Stepwise mutation of a nanobody against a Mur ligase domain protein

The target was a Mur ligase C-terminal domain-containing protein from a Hydrogenedentes bacterium.

Target sequence: MRFRVLRVGPLHVFDDSYNANPASMAAALEALALRAQGGRRIAALGAMLELGEETSAWHRQTGETAARHGVTHLFARGPNARDMIEGARAAGVPHAECIEEHDAIARAVRDVAGPGDSLLVKGSRGMRMERVIECLRALYGEST

Starting nanobody, numbered sequentially along the chain: EVQLVESGGGLVQAGGSLRLSCVASGIGANLNFAAWYRQPPGNERDWVATIRGGSTFYADSVKGRFTVSRDNAKNTLYLQMNSLEPEDTATYYCWDHDNQIWGQGTLVTVSS

A model of the two together, with the target as the first chain:
């Protein structure tokens, strides 16, 4: 797996924010589940761009995959984020929400995060999901 | 300001035991929601155990071997580490979640 592992405050952060497609989303969610440290599994996901006619179905499937891998909190942004959230909710993710702004996602994560929790950050390049990590570091006083 | 000071680290043989302490001091100091982390040489800081109110939680790798506890009168968090293994070698850090601060760490070395 190509993503970076970071410590931001009390969180184990899986930074896979460079890009995304349906296969890499599924792989990242599986990796989150396999590498979780016994805490909760949180996902901050940006939309997958340029998927053509099946875009809605792929986003819904990603939400369902998050549920299958035990994600308890899903925050999604971008086009078709609603499809992702609908799929997640239907499949049993307890807390799934569309949040468009990176800093608002970071605040939502900080508000629910505790020691031992893991966070996956991923989305298409245009979603600039690395900004969620930057905002989160600032919230914990760890800006670089 | 709140400060955390860890102590109790040292060199121990595999199979041995060690008890770490984290003392919280300063105005507003408490350890109602607190945790132990560890950082093995060359690796990231990993979660070990949490105490929140009367509940305790453990990473899978330490369940059954480590016990976190708190003495409210002394504002001290403890980590009792039993059946130590060489992979438990790390600098151990205390985290106070309410105050969002780390201690300075205490080194534990487990020799085979």
């Amino acid at each position: 797996m190509r993503f970076r592992v970071l410590r931001v405050g009390p969180l184990h952060v899986f930074d896979d924010s460079y890009n995304a497609n349906p296969a890499s989303m599924a792989a990242a969610l599986e990796a989150l589940a396999l590498r979780a440290q016994g805490g909760r599994r949180i996902a901050a996901l940006g939309a997958m761009l340029e998927l053509g006619e099946e875009t809605s179905a792929w986003h819904r499937q990603t939400g369902e995959t998050a549920a299958r891998h035990g994600v308890t909190h899903l925050f999604a942004r971008g086009p078709n984020a609603r499809d992702m959230i609908e799929g997640a909710r239907a499949a049993g993710v307890p807390h799934a929400e569309c949040i468009e702004e990176h800093d608002a996602i970071a605040r939502a994560v900080r508000d629910v995060a505790g020691p031992g929790d893991s966070l996956l950050v991923k989305g298409s390049r245009g979603m600039r999901m690395e900004r969620v990590i930057e905002c989160l570091r600032a919230l914990y006083g760890e800006s670089t | 300001e709140v400060q955390l000071v860890e102590s109790g680290g040292g060199l121990v043989q595999a199979g041995g035991s060690l008890r770490l302490s984290c003392v919280a001091s300063g105005i507003g100091a408490n350890l109602n929601f607190a945790a132990w982390y560890r950082q093995p040489p060359g690796n990231e800081r990993d979660w070990v155990a949490t105490i929140r109110g009367g509940s305790t939680f453990y990473a899978d790798s330490v369940k059954g071997r480590f016990t976190v506890s708190r003495d409210n009168a002394k504002n001290t968090l403890y980590l009792q580490m039993n059946s130590l293994e060489p992979e438990d070698t790390a600098t151990y850090y205390c985290w106070d979640h309410d105050n969002q601060i780390w201690g300075q760490g205490t080194l534990v070395t487990v020799s085979s």

Every structure and every effect on binding described here came from computation, and none was measured.

Step 1 made Gly54Ser/Asn99Arg/Gln100Lys in the starting nanobody, which served as the template, meaning the best design so far. Gly54 in CDR2 and Asn99 in CDR3 had no stable target contact, while Gln100 grazed target Tyr140. Grafting these mutations onto the template greatly loosened its predicted grip, and they were dropped. The variant could not be placed reliably on the target. Added positive charge near target Arg110 may have been unfavorable, but the three effects could not be separated.

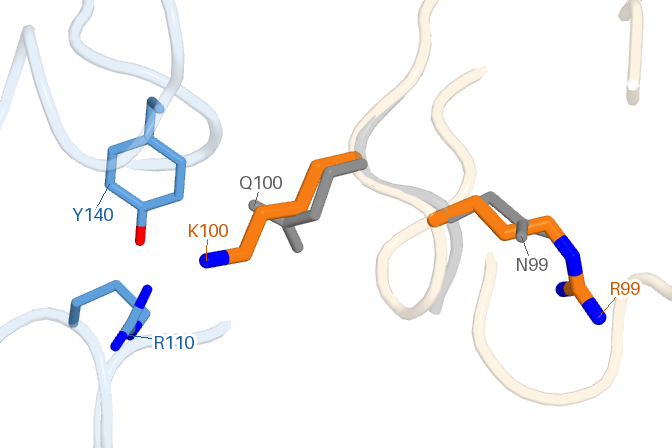
Gln100Lys and Asn99Arg are overlaid on the template's pose near target Arg110 and Tyr140, with old side chains gray, new ones orange and target residues blue. Each close-up shows one of several predicted models, with close polar atoms joined by dashes; the description keeps to bonds found in a majority of the models.

Step 2 tried Thr50Ile in CDR2, where the threonine rested against Pro115, a loop residue of the target. Versus the template, the variant was predicted to bind far worse, and it was set aside. No dependable binding geometry emerged. Isoleucine is larger than threonine and lacks its hydroxyl, and either difference could have disturbed the fit.

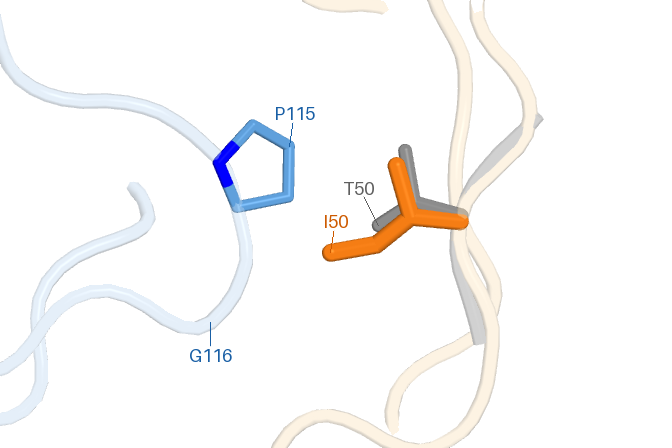
Thr50Ile is shown on the template's pose beside target Pro115 and Gly116.

In step 3 the binder was changed by Ala35Phe/Thr50Ser/Ala59Ile. Ala35 in CDR1 and Thr50 both lay against target Pro115, and Ala59 in CDR2 brushed target Gln37. What followed was a large impairment of predicted binding, so the template stood. The modelled complex was too uncertain to yield contacts. A phenyl ring in place of a methyl group plausibly crowded the proline, although the other mutations may have contributed.

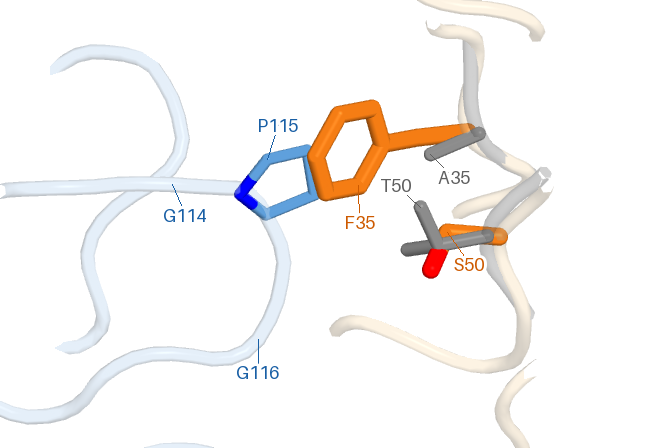
Ala35Phe and Thr50Ser are superimposed on the template's pose with target Gly114, Pro115 and Gly116.

Step 4 made Thr50Val, again replacing the threonine that met target Pro115. Putting valine into the template weakened its computed hold severely, and the mutation was discarded. The variant found no well-defined position on the target. Valine has nearly the shape of threonine, with a methyl where the hydroxyl was. This suggested that the hydroxyl mattered, even though no hydrogen bond from it to the target was seen.

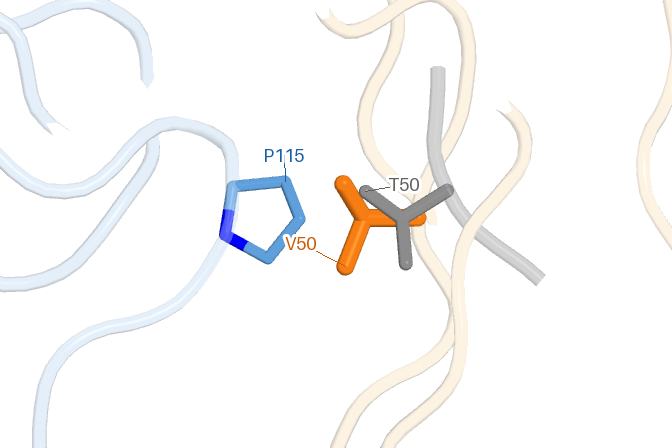
Thr50Val appears next to target Pro115.

Step 5 combined Phe33Lys/Trp95Phe/Gln100Met. Phe33 in CDR1 contacted target Pro115, Trp95 in CDR3 lay against both Pro10 and Pro115, and Gln100 only just reached target Tyr140. Compared with the template, the variant was expected to bind much more weakly and was not kept. Its placement was unresolved. Aromatic faces suit proline rings, so removing one and shrinking another was a likely cause, though no single mutation could be blamed.

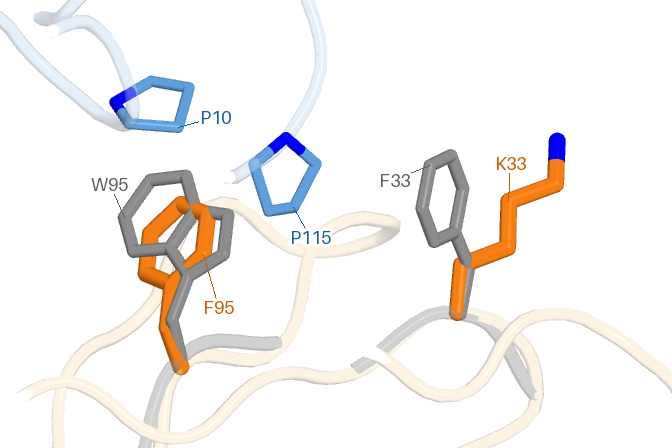
Phe33Lys and Trp95Phe are laid onto the template's pose by target Pro10 and Pro115.

Step 6 altered the binder by Thr50His, at the CDR2 contact with target Pro115. The consequence for predicted binding was a steep decline, and threonine stayed. No trustworthy complex was obtained. Histidine can form hydrogen bonds, so polarity alone was apparently insufficient. Its ring may have been too large, or may have held its polar atoms in unsuitable places.

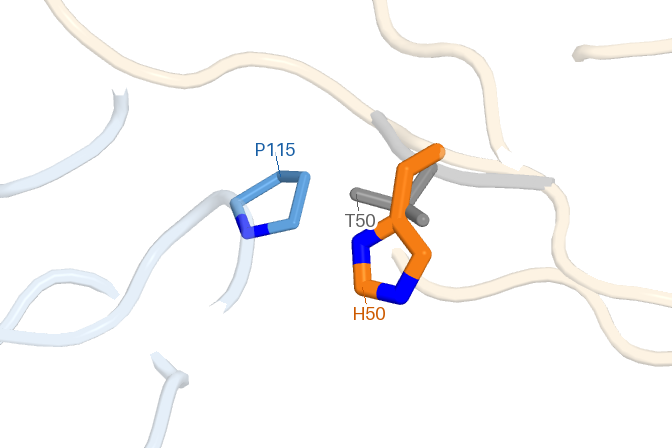
Thr50His is drawn on the template's pose with target Pro115.

Step 7 introduced Phe33Trp, exchanging the CDR1 ring that leaned on target Pro115. Grafted onto the template, it made the modelled grip far looser and was rejected. The new contacts could not be assigned with confidence. Tryptophan is also aromatic, so the position probably imposed a limit of size or shape that the fused double ring exceeded.

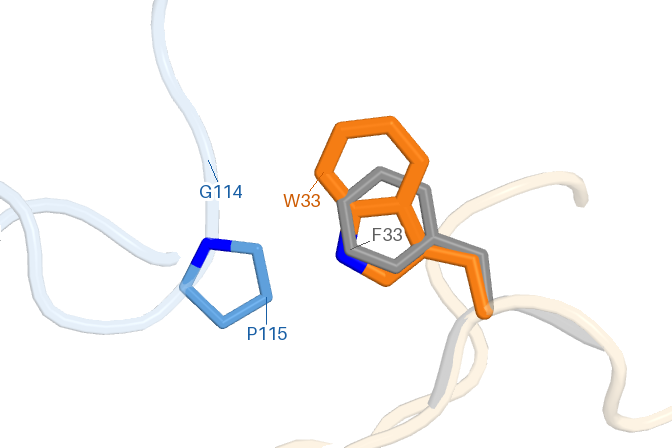
Phe33Trp is overlaid on the template's pose near target Gly114 and Pro115.

Step 8 tested Thr56Ala, at a CDR2 residue with no persistent target contact. Versus the template, the variant was predicted to bind about equally well, and the template kept its threonine. Alanine likewise made no lasting contact. The side chain presumably lay outside the interface, where trimming it cost little and gained little.

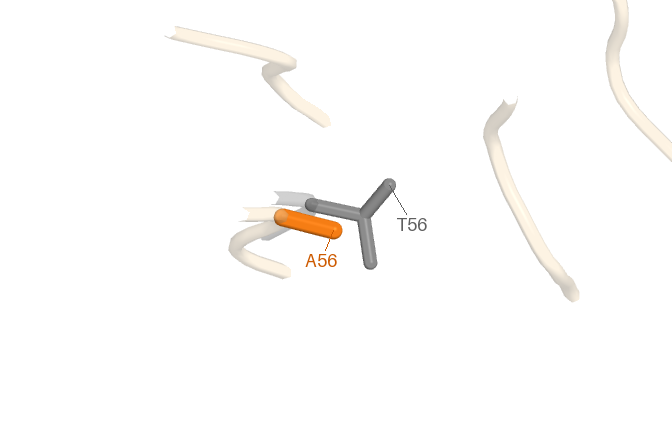
Thr56Ala is shown with no target residue near enough to draw.

In step 9 the binder received Phe33Lys alone, replacing the phenyl ring against target Pro115. A large loss of computed binding followed, and the template was retained. The variant had no reliable binding mode. This mutation was thus damaging without its partners from step 5, probably because a flexible, charged chain is a poor substitute for a flat surface against proline. The separate effects of Trp95Phe and Gln100Met remained unknown.

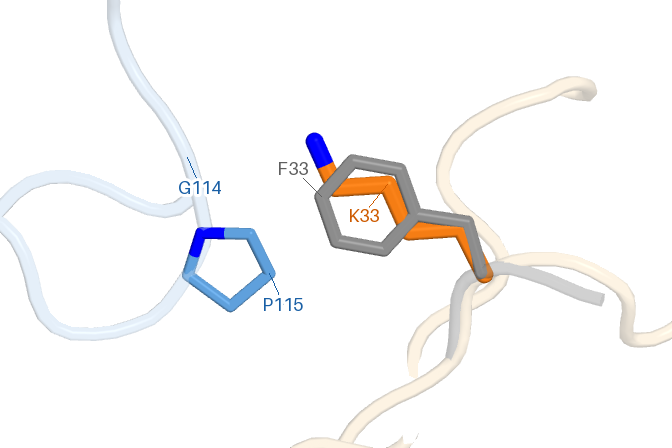
Phe33Lys is placed on the template's pose beside target Gly114 and Pro115.

Step 10 made Phe33Pro/Thr50Val/Gln100Glu. Phe33 and Thr50 both pressed on target Pro115, and Gln100 lightly touched target Tyr140. Adding the set to the template sharply reduced its predicted hold, so it was abandoned. The complex was again poorly defined. Thr50Val had been harmful alone, and proline at position 33 removed an aromatic face and could have distorted CDR1. Nothing could be concluded about glutamate at position 100.

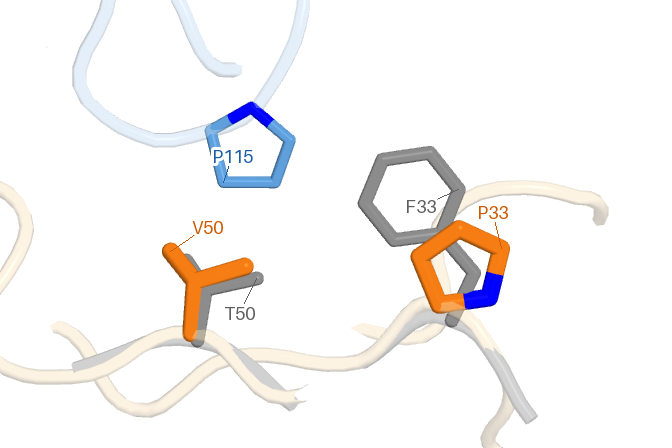
Thr50Val and Phe33Pro are superimposed on the template's pose with target Pro115.

Step 11 tried His97Gln in CDR3, where the histidine lay along target Gly114 and Pro115. Relative to the template, binding was computed to be far poorer, and histidine was kept. No convincing arrangement of the two proteins resulted. Glutamine retains hydrogen-bonding groups but has no ring, which suggested that the flat, rigid imidazole suited this stretch of the target loop.

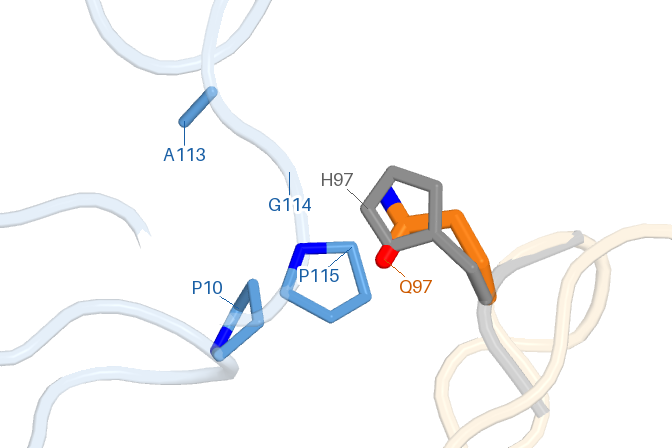
His97Gln is shown on the template's pose among target Pro10, Ala113, Gly114 and Pro115.

Step 12 changed the binder by Asp98Asn, at a CDR3 position without stable target contact. What followed was an enhancement of predicted binding, and the variant became the template. Asn98 made no steady contact either, so its own contacts did not explain the gain. Removing a negative charge while preserving size may have altered the conformation or electrostatics of CDR3.

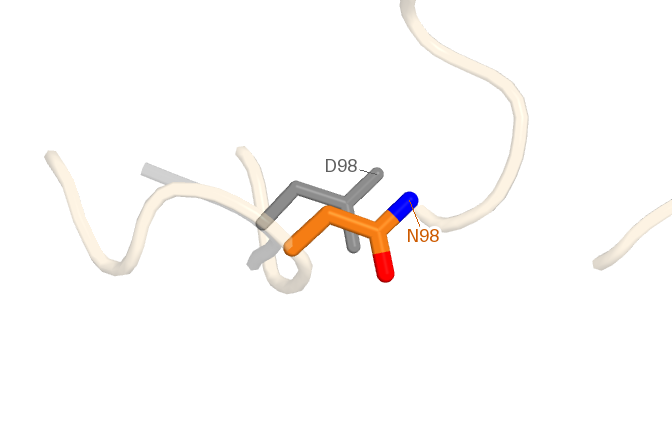
Asp98Asn appears with no target residue within drawing distance.

Step 13 applied Phe33Leu/Ala35Gly/Thr50Arg to three binder residues that all met target Pro115. Grafting them onto the template, now carrying Asn98, greatly weakened its expected grip, and none was carried forward. The variant could not be positioned with any certainty. Losing a ring and a methyl group while adding a long, charged chain probably dismantled the pocket around the proline, though each mutation's share was unknown.

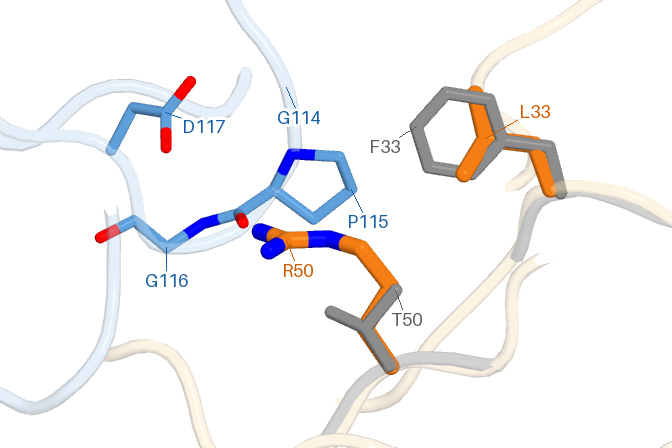
Thr50Arg and Phe33Leu are laid onto the template's pose near target Gly114, Pro115, Gly116 and Asp117.

Step 14 made Gln100Phe in CDR3. In the current template, the glutamine sat against Tyr140 in a target helix. Versus that template, the variant was predicted to bind better, and it took over as the template. Phe100 kept the Tyr140 contact and added one with target Arg110, also a helical residue. Elsewhere, a backbone hydrogen bond appeared between binder Arg45 and target His12. A phenyl ring can pack against both tyrosine and arginine, so the gain plausibly came from covering more of this patch.

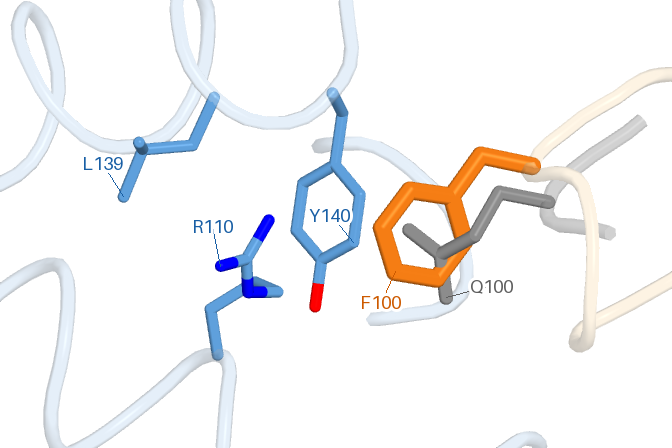
Gln100Phe is drawn with target Arg110, Leu139 and Tyr140.

In step 15 the binder was modified by Ala35Leu, where the alanine's methyl group met target Pro115. Predicted binding suffered heavily, and alanine was retained. The nanobody adopted a different pose, in which Leu35 only skimmed target Pro115 and Gly116. The larger side chain probably filled space that the proline needed, a reading consistent with the Ala35Phe variant of step 3.

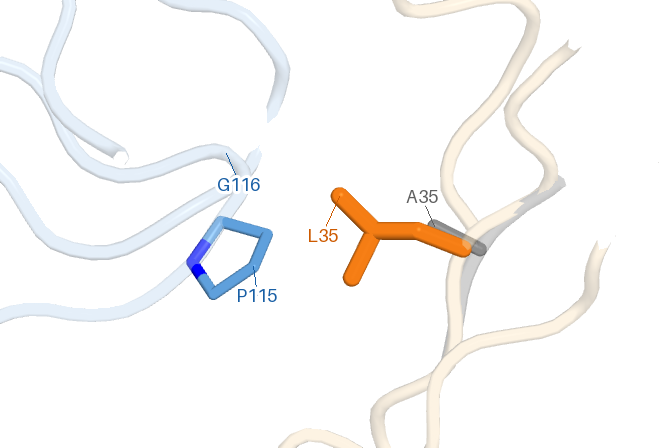
Ala35Leu is shown by target Pro115 and Gly116, with the template laid onto the variant's pose.

Step 16 combined Phe33Tyr/Arg52Leu/Asn99Arg. Phe33 rested on target Pro115, whereas Arg52 in CDR2 and Asn99 had no consistent target contact. Building these into the template loosened its modelled grip drastically, and the set was dropped. No secure pose was available to explain the loss. Asn99Arg had also been present in step 1, which made it a suspect, but it was never tested alone.

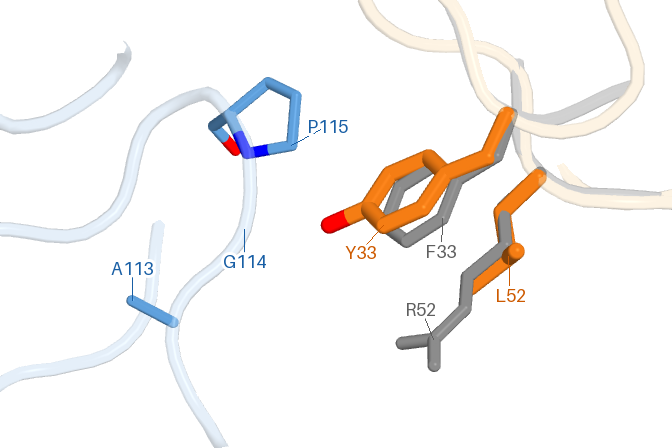
Phe33Tyr and Arg52Leu are overlaid on the template's pose with target Ala113, Gly114 and Pro115.

Step 17 combined Phe33Tyr/Tyr58Leu/Ala59Val. Phe33 contacted target Pro115, Tyr58 in CDR2 had no stable partner on the target, and Ala59 grazed target Gln37. Compared with the template, the variant was predicted to bind better, and all three mutations were kept. Tyr33 still lay against Pro115, Leu58 made no steady contact, and Val59 still only brushed Gln37, while binder Trp47 lost its contact with target Gly38. These contacts did not account for the gain, and no one mutation could be credited. Tyrosine was evidently acceptable at position 33 here, which pointed toward Arg52Leu or Asn99Arg as the problem in step 16.

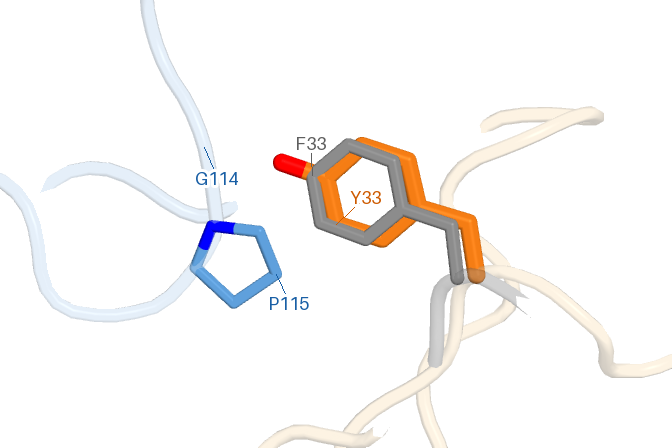
Phe33Tyr appears beside target Gly114 and Pro115.

The best design overall carried Phe33Tyr/Tyr58Leu/Ala59Val/Asp98Asn/Gln100Phe. It was predicted to bind far better than the starting nanobody, and its interface was modelled with confidence.

Final sequence: EVQLVESGGGLVQAGGSLRLSCVASGIGANLNYAAWYRQPPGNERDWVATIRGGSTFLVDSVKGRFTVSRDNAKNTLYLQMNSLEPEDTATYYCWDHNNFIWGQGTLVTVSS

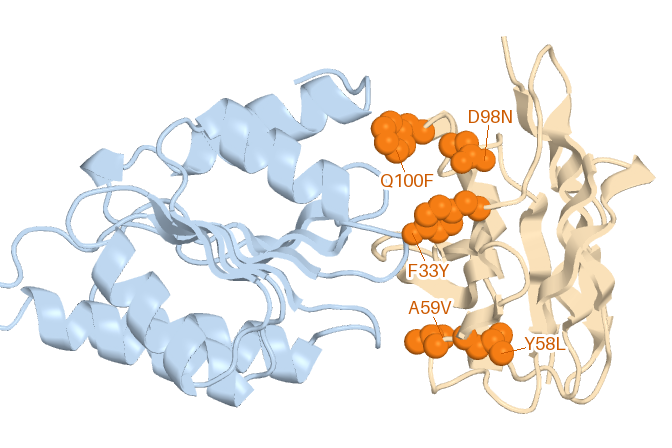
The whole final complex is shown with the target pale blue, the binder pale orange and the side chains that differ from the start as orange spheres.

Taken together, the predictions favored a close-fitting pocket around target Pro115, formed in the final binder by Tyr33, Ala35, Tyr37, Trp47, Thr50 and His97. The preferred side chains were a single aromatic ring at position 33, a small alanine at 35, threonine with its hydroxyl at 50, and histidine at 97, which in the final model also hydrogen-bonded to the backbone of target Ala113. Nearby, binder Trp95 covered target Gly9 and Pro10.

Framework residues supplied much of the remaining interface, although none was mutated to test its importance. Binder Tyr37 hydrogen-bonded to the backbone of target Pro10 and Gly116, and binder Trp47 also contacted target Gln37 and Gly116. Binder Trp102 and Arg45 lay against target Arg7, with Arg45 bringing two positive charges close together.

Outside the pocket, the predictions favored phenylalanine at binder position 100, against target Arg110 and Tyr140, and neutral asparagine over aspartate at 98. Leu58 and Val59 were supported only as a set with Tyr33. The predictions argued against lysine or tryptophan at 33, added bulk at 35, and every tested replacement of Thr50 or His97. More tentatively, they also disfavored added positive charge at 99 and 100.